# Substitutions in a minibinder against an Enterobacteriaceae virulence factor

Target, a virulence factor from Enterobacteriaceae: MIDTEAKQFITPFLTQRDSLLKEITSVSKKREALVSSLKVRNRQEELLTKQKSLTDNIETLIEKLNDLRVNAPSIDGILSSLGDDLMIFLTGVKIKNRTGISISKKHFSPIVRDRDYFNITSGGLRTIISIGYMSSILKSSIDSDINHPRFLMLDTIGKYLGKNLKTKYASDTNIIDDIDEGISDPEKYENIYNALIEITNYAQKKSSPCQIIVVDNDVPDKLSDRLKAITVAHYSANKENGLPVGLIDDVIYKH

Starting minibinder: GIDEKIDEIEELAEELDESNYDKIYDLAYELTRIVRNSGKTEKSRVANALIDVVMYVQFNSDGEENKDAEKFAFKLLFPAFFML

The two are predicted to dock like this:
């Protein structure tokens, strides 16, 4: 295509020169107008291309989001399932007044009796709830593929439970609240371990084994046959019982 | 990157200082956003790093109850277990 813009004058006639200069000026003005119009059109085409790219990305992201929703439980569903499992655990332990049980969406902490875990003043009750919640999380790893090692280590369960001689309550916990909850009841101690054993049995039935290790310094000197079967080592602080005096807490271990 | 943020989280956690727990939480949530569309290997690496940090804090605590340390654990473990 031949460029219509100013070619060099070939013929040196003054009158023709003036006419050609006017024509060159007119063509130059038309060219400037076209260049300006092309800039606007090019910008519009760039914006339309970007809009299409962004629209395609949005559609792709929506498809991925829908696939995730179909194949993964919602957060609300996860929290509801954990709350249900916590209720099952507390029922097995025989905690009084098992109402208002849920998991906080704000703190991801247990709620019992409509009170956040962090506002419960019974140290024994807080310990039982914590164990129940961590156990519910472990159980979720048996039921679905989540990022959990299928391992739970519990330290010093007996601090508030099955109280032995010379156990000291922390000054910031209310001993009356623990007494009202029946935290010293030996049956609650046994019920906690039975609930943990049931989780490991459930895991084995599902061919998804887990391990729970319990380290406890307040294990009763006389154990039930079931607890003896899972006890790896038992030490007593009192040598008069005929048990070894150890530097470490007793260990209860289950596959 | 991911490794730099993991290193920063681990350094803050070594101090065992409750004033750092909110900083660690914010970094951890930033990590979950960064790896949201990553493959399973990167997500598992982040989840395991967060679990290791919580385990370190729990094992190296002085044995006193600390509501801030428990809040830290609950807030950090849930995204590590369920959201990656």

All structures and binding outcomes described here were computed, and none was measured.

## The face of binder helix 4

Introduced into the starting binder, K71->Y + F74->W + F78->W + F81->M severely compromised predicted affinity. Binder F74 had rested against target Y117, F118 and Y133, and binder F78 against target I75, I78, L79 and F108. Tryptophan may have been too bulky for these sites, although the variant could not be placed reliably. The starting sequence remained the working design.

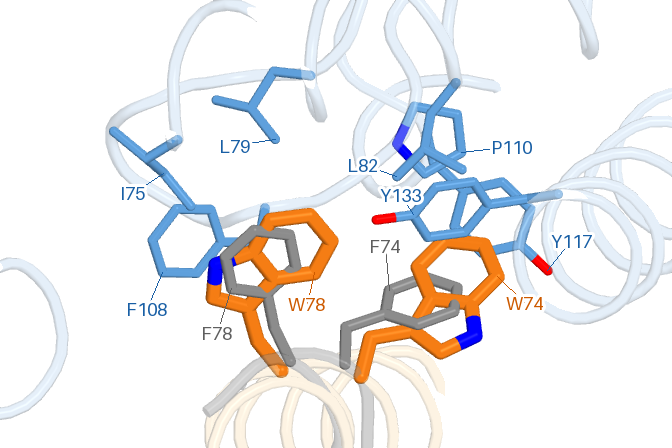
F74->W + F78->W near target L79, F108, Y117 and Y133, with old side chains gray, new ones orange and target residues blue. Dashes in these pictures mark polar contacts in a single prediction; a bond that most other predictions lack is treated as absent in the text.

Our model estimated that E70->D + F78->Y greatly diminished binding. No dependable pose emerged. The shorter aspartate may have missed the hydrogen bond that binder E70 made to target Y117, while tyrosine would have brought a hydroxyl into a hydrophobic patch.

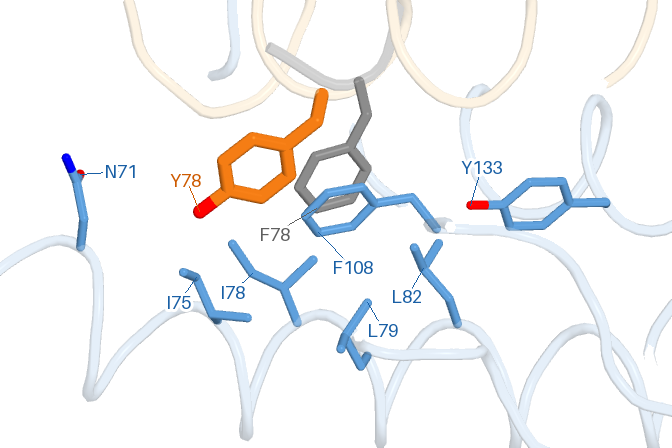
F78->Y beside target I75, I78, L79 and F108.

With K67->R + F78->P + F81->E + F82->E made, binding was expected to be far poorer. The three phenylalanines had covered nonpolar target residues including I78, L82 and I137. The new geometry was uncertain, but burying carboxylates there would be costly, and proline could have distorted the helix.

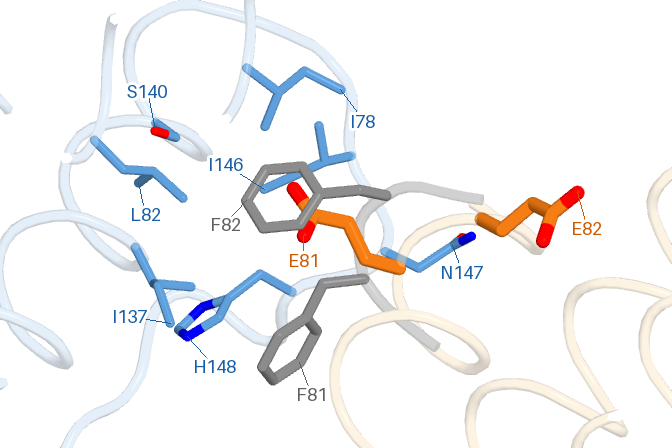
F81->E + F82->E, overlaid on the earlier pose, near target L82, I137, I146 and H148.

## The ends of helix 4 and adjoining loops

With Y25->L + V57->L + E65->M + F81->V, the modelled association seemed to hold. Binder V81 kept the backbone hydrogen bond to target N147 and lay against target I146 and H148, suggesting that a ring was dispensable here. Binder position 65 lost its salt bridge to target R126, and positions 25 and 57 made no lasting contact. In possible compensation, the pose shifted, bringing binder N48, I51 and M55 onto target P149, H148 and M134, respectively. The substitutions were not kept.

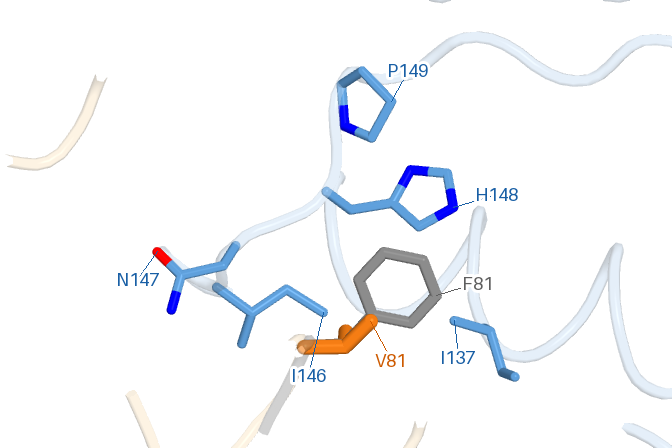
F81->V beside target I137, I146, N147 and H148.

Introducing E70->Y + L84->N compromised predicted affinity. Binder E70 had contacted target Y117 and F118, and the binder's terminal L84 had bonded to target N147 through its backbone. Such a bond needs no particular side chain, which made position 70 the likelier cause, though no reliable pose confirmed this.

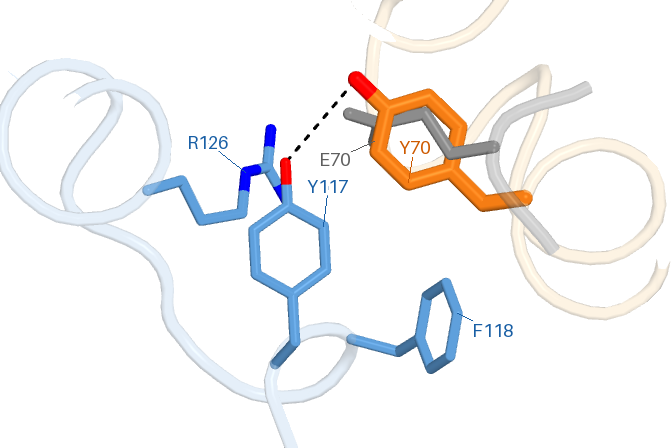
E70->Y near target Y117, F118 and R126.

The model estimated that E70->A + M83->D sharply reduced binding. Alanine could not supply the side-chain hydrogen bond to target Y117. Binder M83 had made no persistent contact, but aspartate is unfavorable near a helix's C-terminus. With the placement unresolved, either change could have contributed.

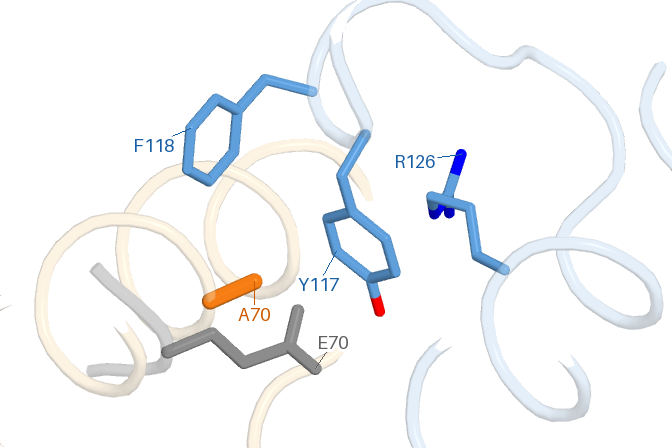
E70->A near target Y117, F118 and R126.

## The central turns of helix 4 and their neighbors

After K71->F + F78->L, binding was predicted to be much poorer. Binder K71 had lain against target F118, and binder F78 in the patch around target L79. Both replacements were hydrophobic, yet the complex was poorly defined, suggesting that shape mattered as well as nonpolar character.

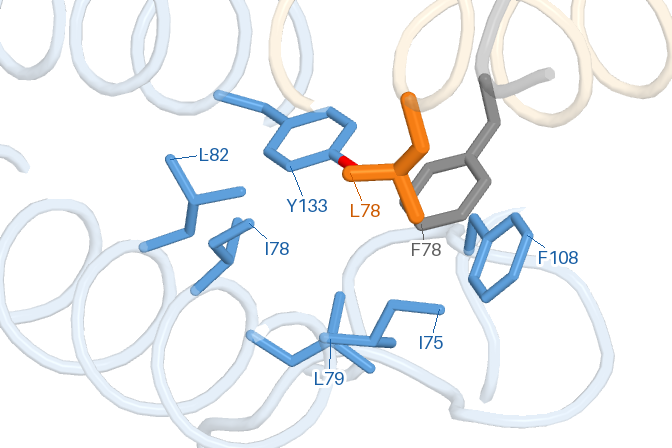
F78->L among target I75, I78, L79 and F108.

With K67->E + F74->Y + L77->I + F82->M, the computed association seemed to deteriorate greatly. Glutamate could not donate the hydrogen bond that binder K67 had made to the backbone of target F118. The other substitutions added a hydroxyl at a largely aromatic site, put a β-branched residue in the helix and removed a ring from beside target L82 and I137. Their effects could not be separated, and the pose was uncertain.

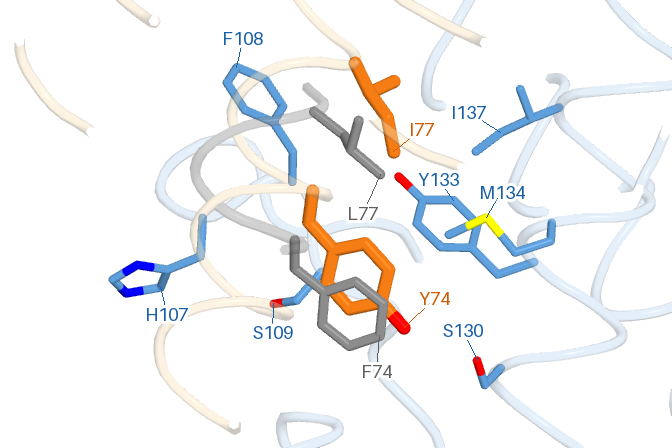
F74->Y + L77->I near target S109, Y133, M134 and I137.

Placed in the binder, K71->N + F78->Q + F81->Q + L84->G gave a far lower predicted affinity. No trustworthy arrangement was found. The polar glutamines probably matched poorly with target L79, F108 and I137, which the two rings had covered.

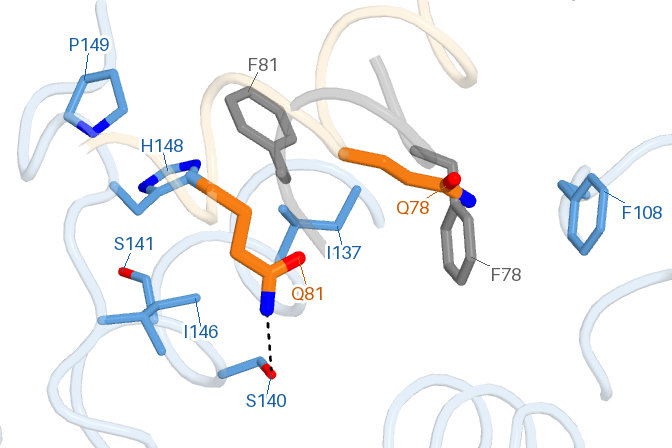
F78->Q + F81->Q near target F108, I137, I146 and H148.

Our model estimated that F74->Q + F82->Y weakened binding substantially. Glutamine removed the ring that had nestled among target P110, Y117, F118 and Y133, while tyrosine may have crowded the mostly aliphatic site of binder F82. Neither explanation could be checked against a reliable structure.

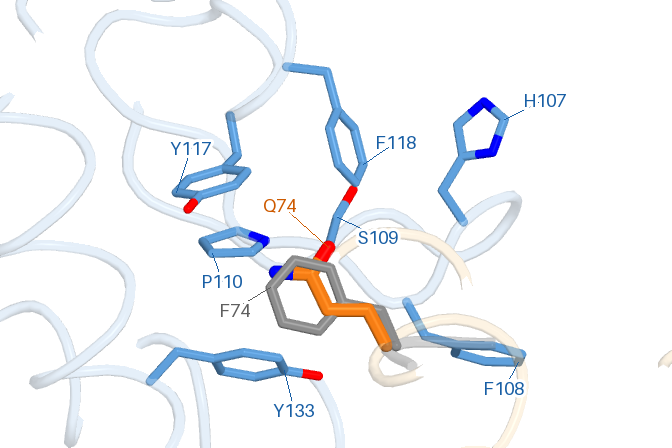
F74->Q, superposed on the earlier pose, among target P110, Y117, F118 and Y133.

Once F74->L + F78->P was made, binding was expected to be far weaker. The binder lost rings on successive helical turns and had no well-defined placement. Proline, lacking a backbone amide hydrogen, may also have disrupted the helix beside the binder's existing P79.

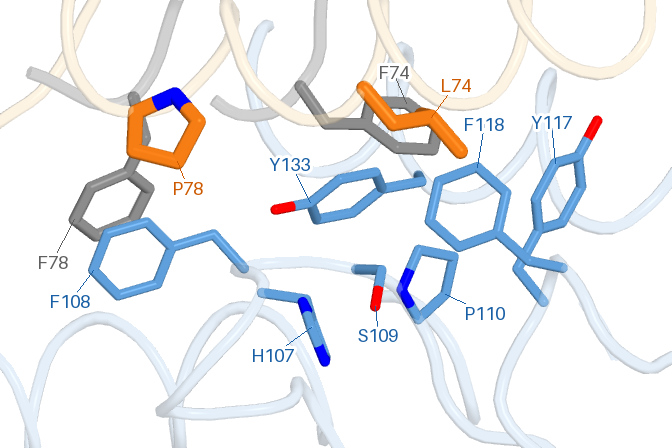
F74->L + F78->P near target F108, P110, Y117 and Y133.

With K75->R + A80->K, the predicted association deteriorated markedly. Binder K75 had leaned on target H107, and binder A80 had only grazed target N147. A long, charged side chain may not have fitted at position 80, but the pose was unresolved and the old contacts explained little. The working design was still the starting sequence.

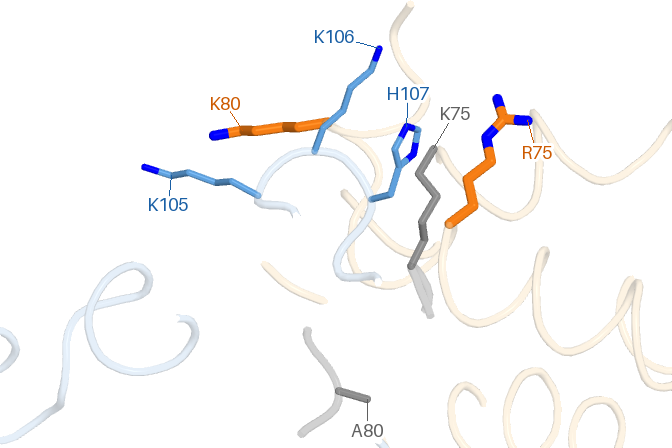
K75->R + A80->K, overlaid on the earlier pose, with target K105, K106 and H107.

## Helix 3, the following loop and neighboring helices

Introduced into the binder, E14->R + S44->K improved predicted affinity. The contacts at these positions did not explain the gain: binder position 14 stayed clear of the target, and K44, like the serine, only brushed target N147. Added positive charge may have suited the region around target D145. This variant became the working design.

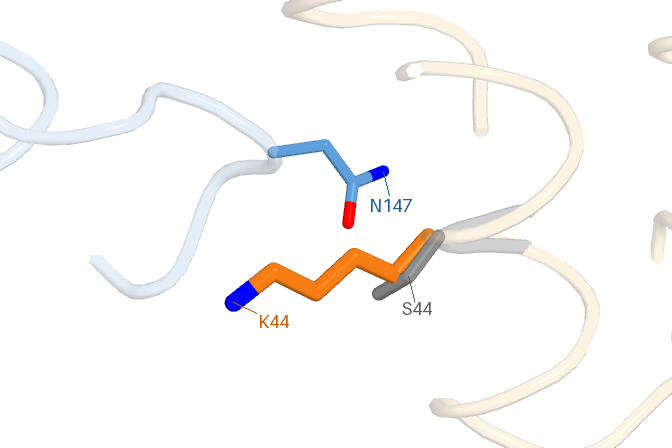
S44->K beside target N147, with the old binder superposed on the new pose.

The model estimated that K40->N + K43->T + Q58->V + K67->G diminished binding relative to that design. Binder position 40 lost its salt bridge to target D145. Binder T43 and G67 made only glancing contacts, and V58 made no steady one. The pose also shifted, breaking salt bridges from binder R33 to target E63 and D67, and from binder R36 to target D67. The combined loss of charge pairs plausibly explained the decline, and the variant was dropped.

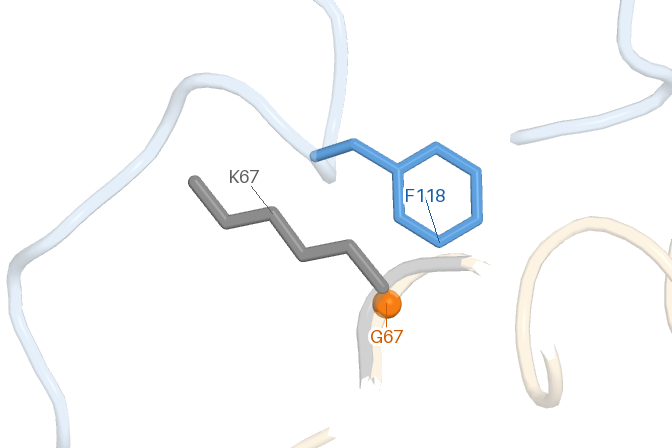
K67->G beside target F118.

With D26->S + Q58->L + E70->Q + K75->R made, binding was expected to be much poorer. Local changes hardly accounted for this. Binder Q70 stayed against target Y117 and F118 and gained a hydrogen bond to target R126, binder R75 still met target H107, and binder positions 26 and 58 changed only marginal contacts. However, the binder moved and again lost its R33 and R36 salt bridges, which new packing by its I51, M55 and E64 apparently did not offset. The working design was unchanged.

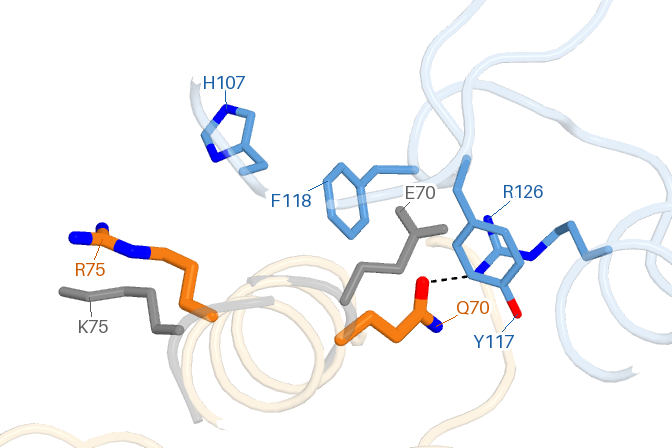
E70->Q + K75->R near target H107, Y117, F118 and R126, with the old binder overlaid on the new pose.

With D62->G + F81->V, the modelled association seemed to improve. Binder V81 fitted against target I137, I146 and H148 and preserved the backbone bond to target N147. As the pose shifted, binder I51 and M55 reached target P149 and F151, and binder Y29 hydrogen-bonded to target D67, while binder F74 and K75 left target M134 and H107. The smaller valine may have let helix 3 settle closer. Yet the same valine had brought no net gain with other partners, so loop flexibility from G62, which lay off the target, may also have mattered. Both substitutions were carried forward.

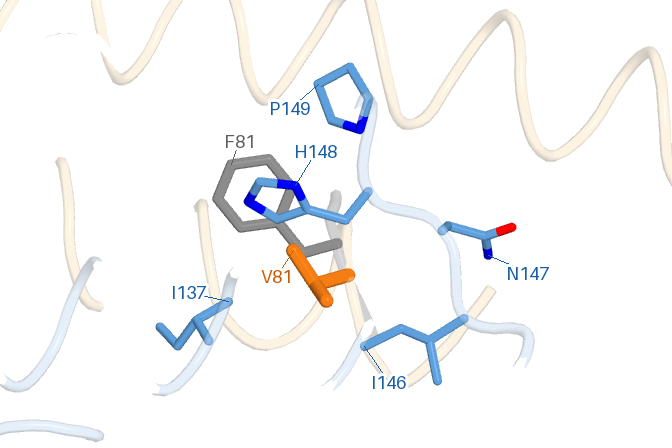
F81->V among target I137, I146, N147, H148 and P149.

Added to this working design, R33->E + N48->F + F59->Q + E64->F gave an improved predicted affinity. Binder E64 had only skimmed the surface, whereas F64 lodged against target T127, S130, I131 and I157. Binder F48 likewise turned a faint contact into packing along target N147, H148 and P149, and binder E70 gained a hydrogen bond to target S130. In exchange, binder Q59 kept only target D155 among its former partners, position 33 lost its salt bridge to target E63, and binder Y29 disengaged. Burial of the new rings probably outweighed these losses, although neither was tested alone. All four substitutions were kept.

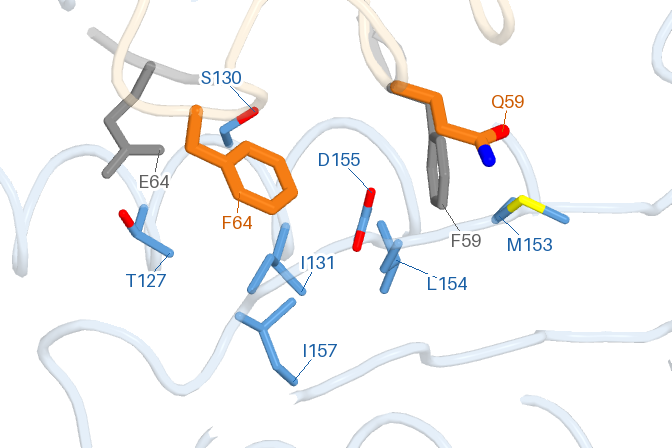
E64->F + F59->Q near target T127, S130, I131, D155 and I157.

## The whole interface

The best design combined E14->R + R33->E + S44->K + N48->F + F59->Q + D62->G + E64->F + F81->V. Its interface was modelled with confidence, and it was predicted to bind far better than the starting binder.

Final sequence: GIDEKIDEIEELARELDESNYDKIYDLAYELTEIVRNSGKTEKKRVAFALIDVVMYVQQNSGGFENKDAEKFAFKLLFPAVFML

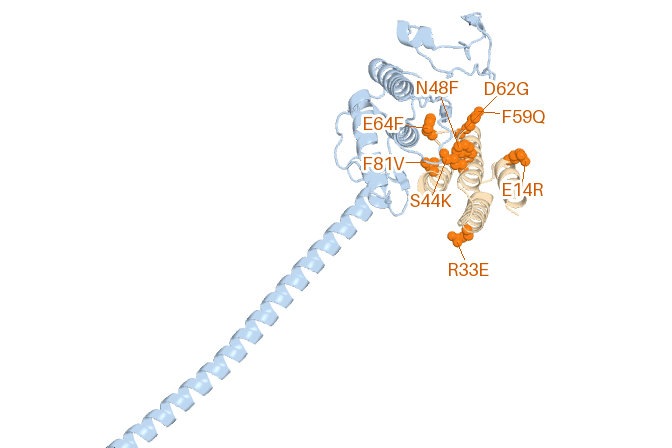
The final complex, with the target pale blue, the binder pale orange and side chains that differ from the start as orange spheres.

The predictions favored keeping phenylalanine at binder positions 74, 78 and 82, facing the target's aromatic cluster around Y117 and its nonpolar surface around I78 and I137. Valine sufficed at binder position 81, whose backbone bonded to target N147. The best design extended this hydrophobic face through binder F48, I51, M55 and F64. Around it, binder K40 and K44 paired with target D145, binder E65 paired with target K159, and binder K67 and E70 hydrogen-bonded to the target's F118 backbone and S130, respectively.

The predictions disfavored every variant that replaced binder E70, K71, F74, K75, F78 or F82, even conservatively, although each of these substitutions came with others. On that evidence, they favored preserving the helix 4 face, keeping new charges, polar groups and prolines out of its phenylalanine positions, and adding nonpolar contact from helix 3 and the following loop.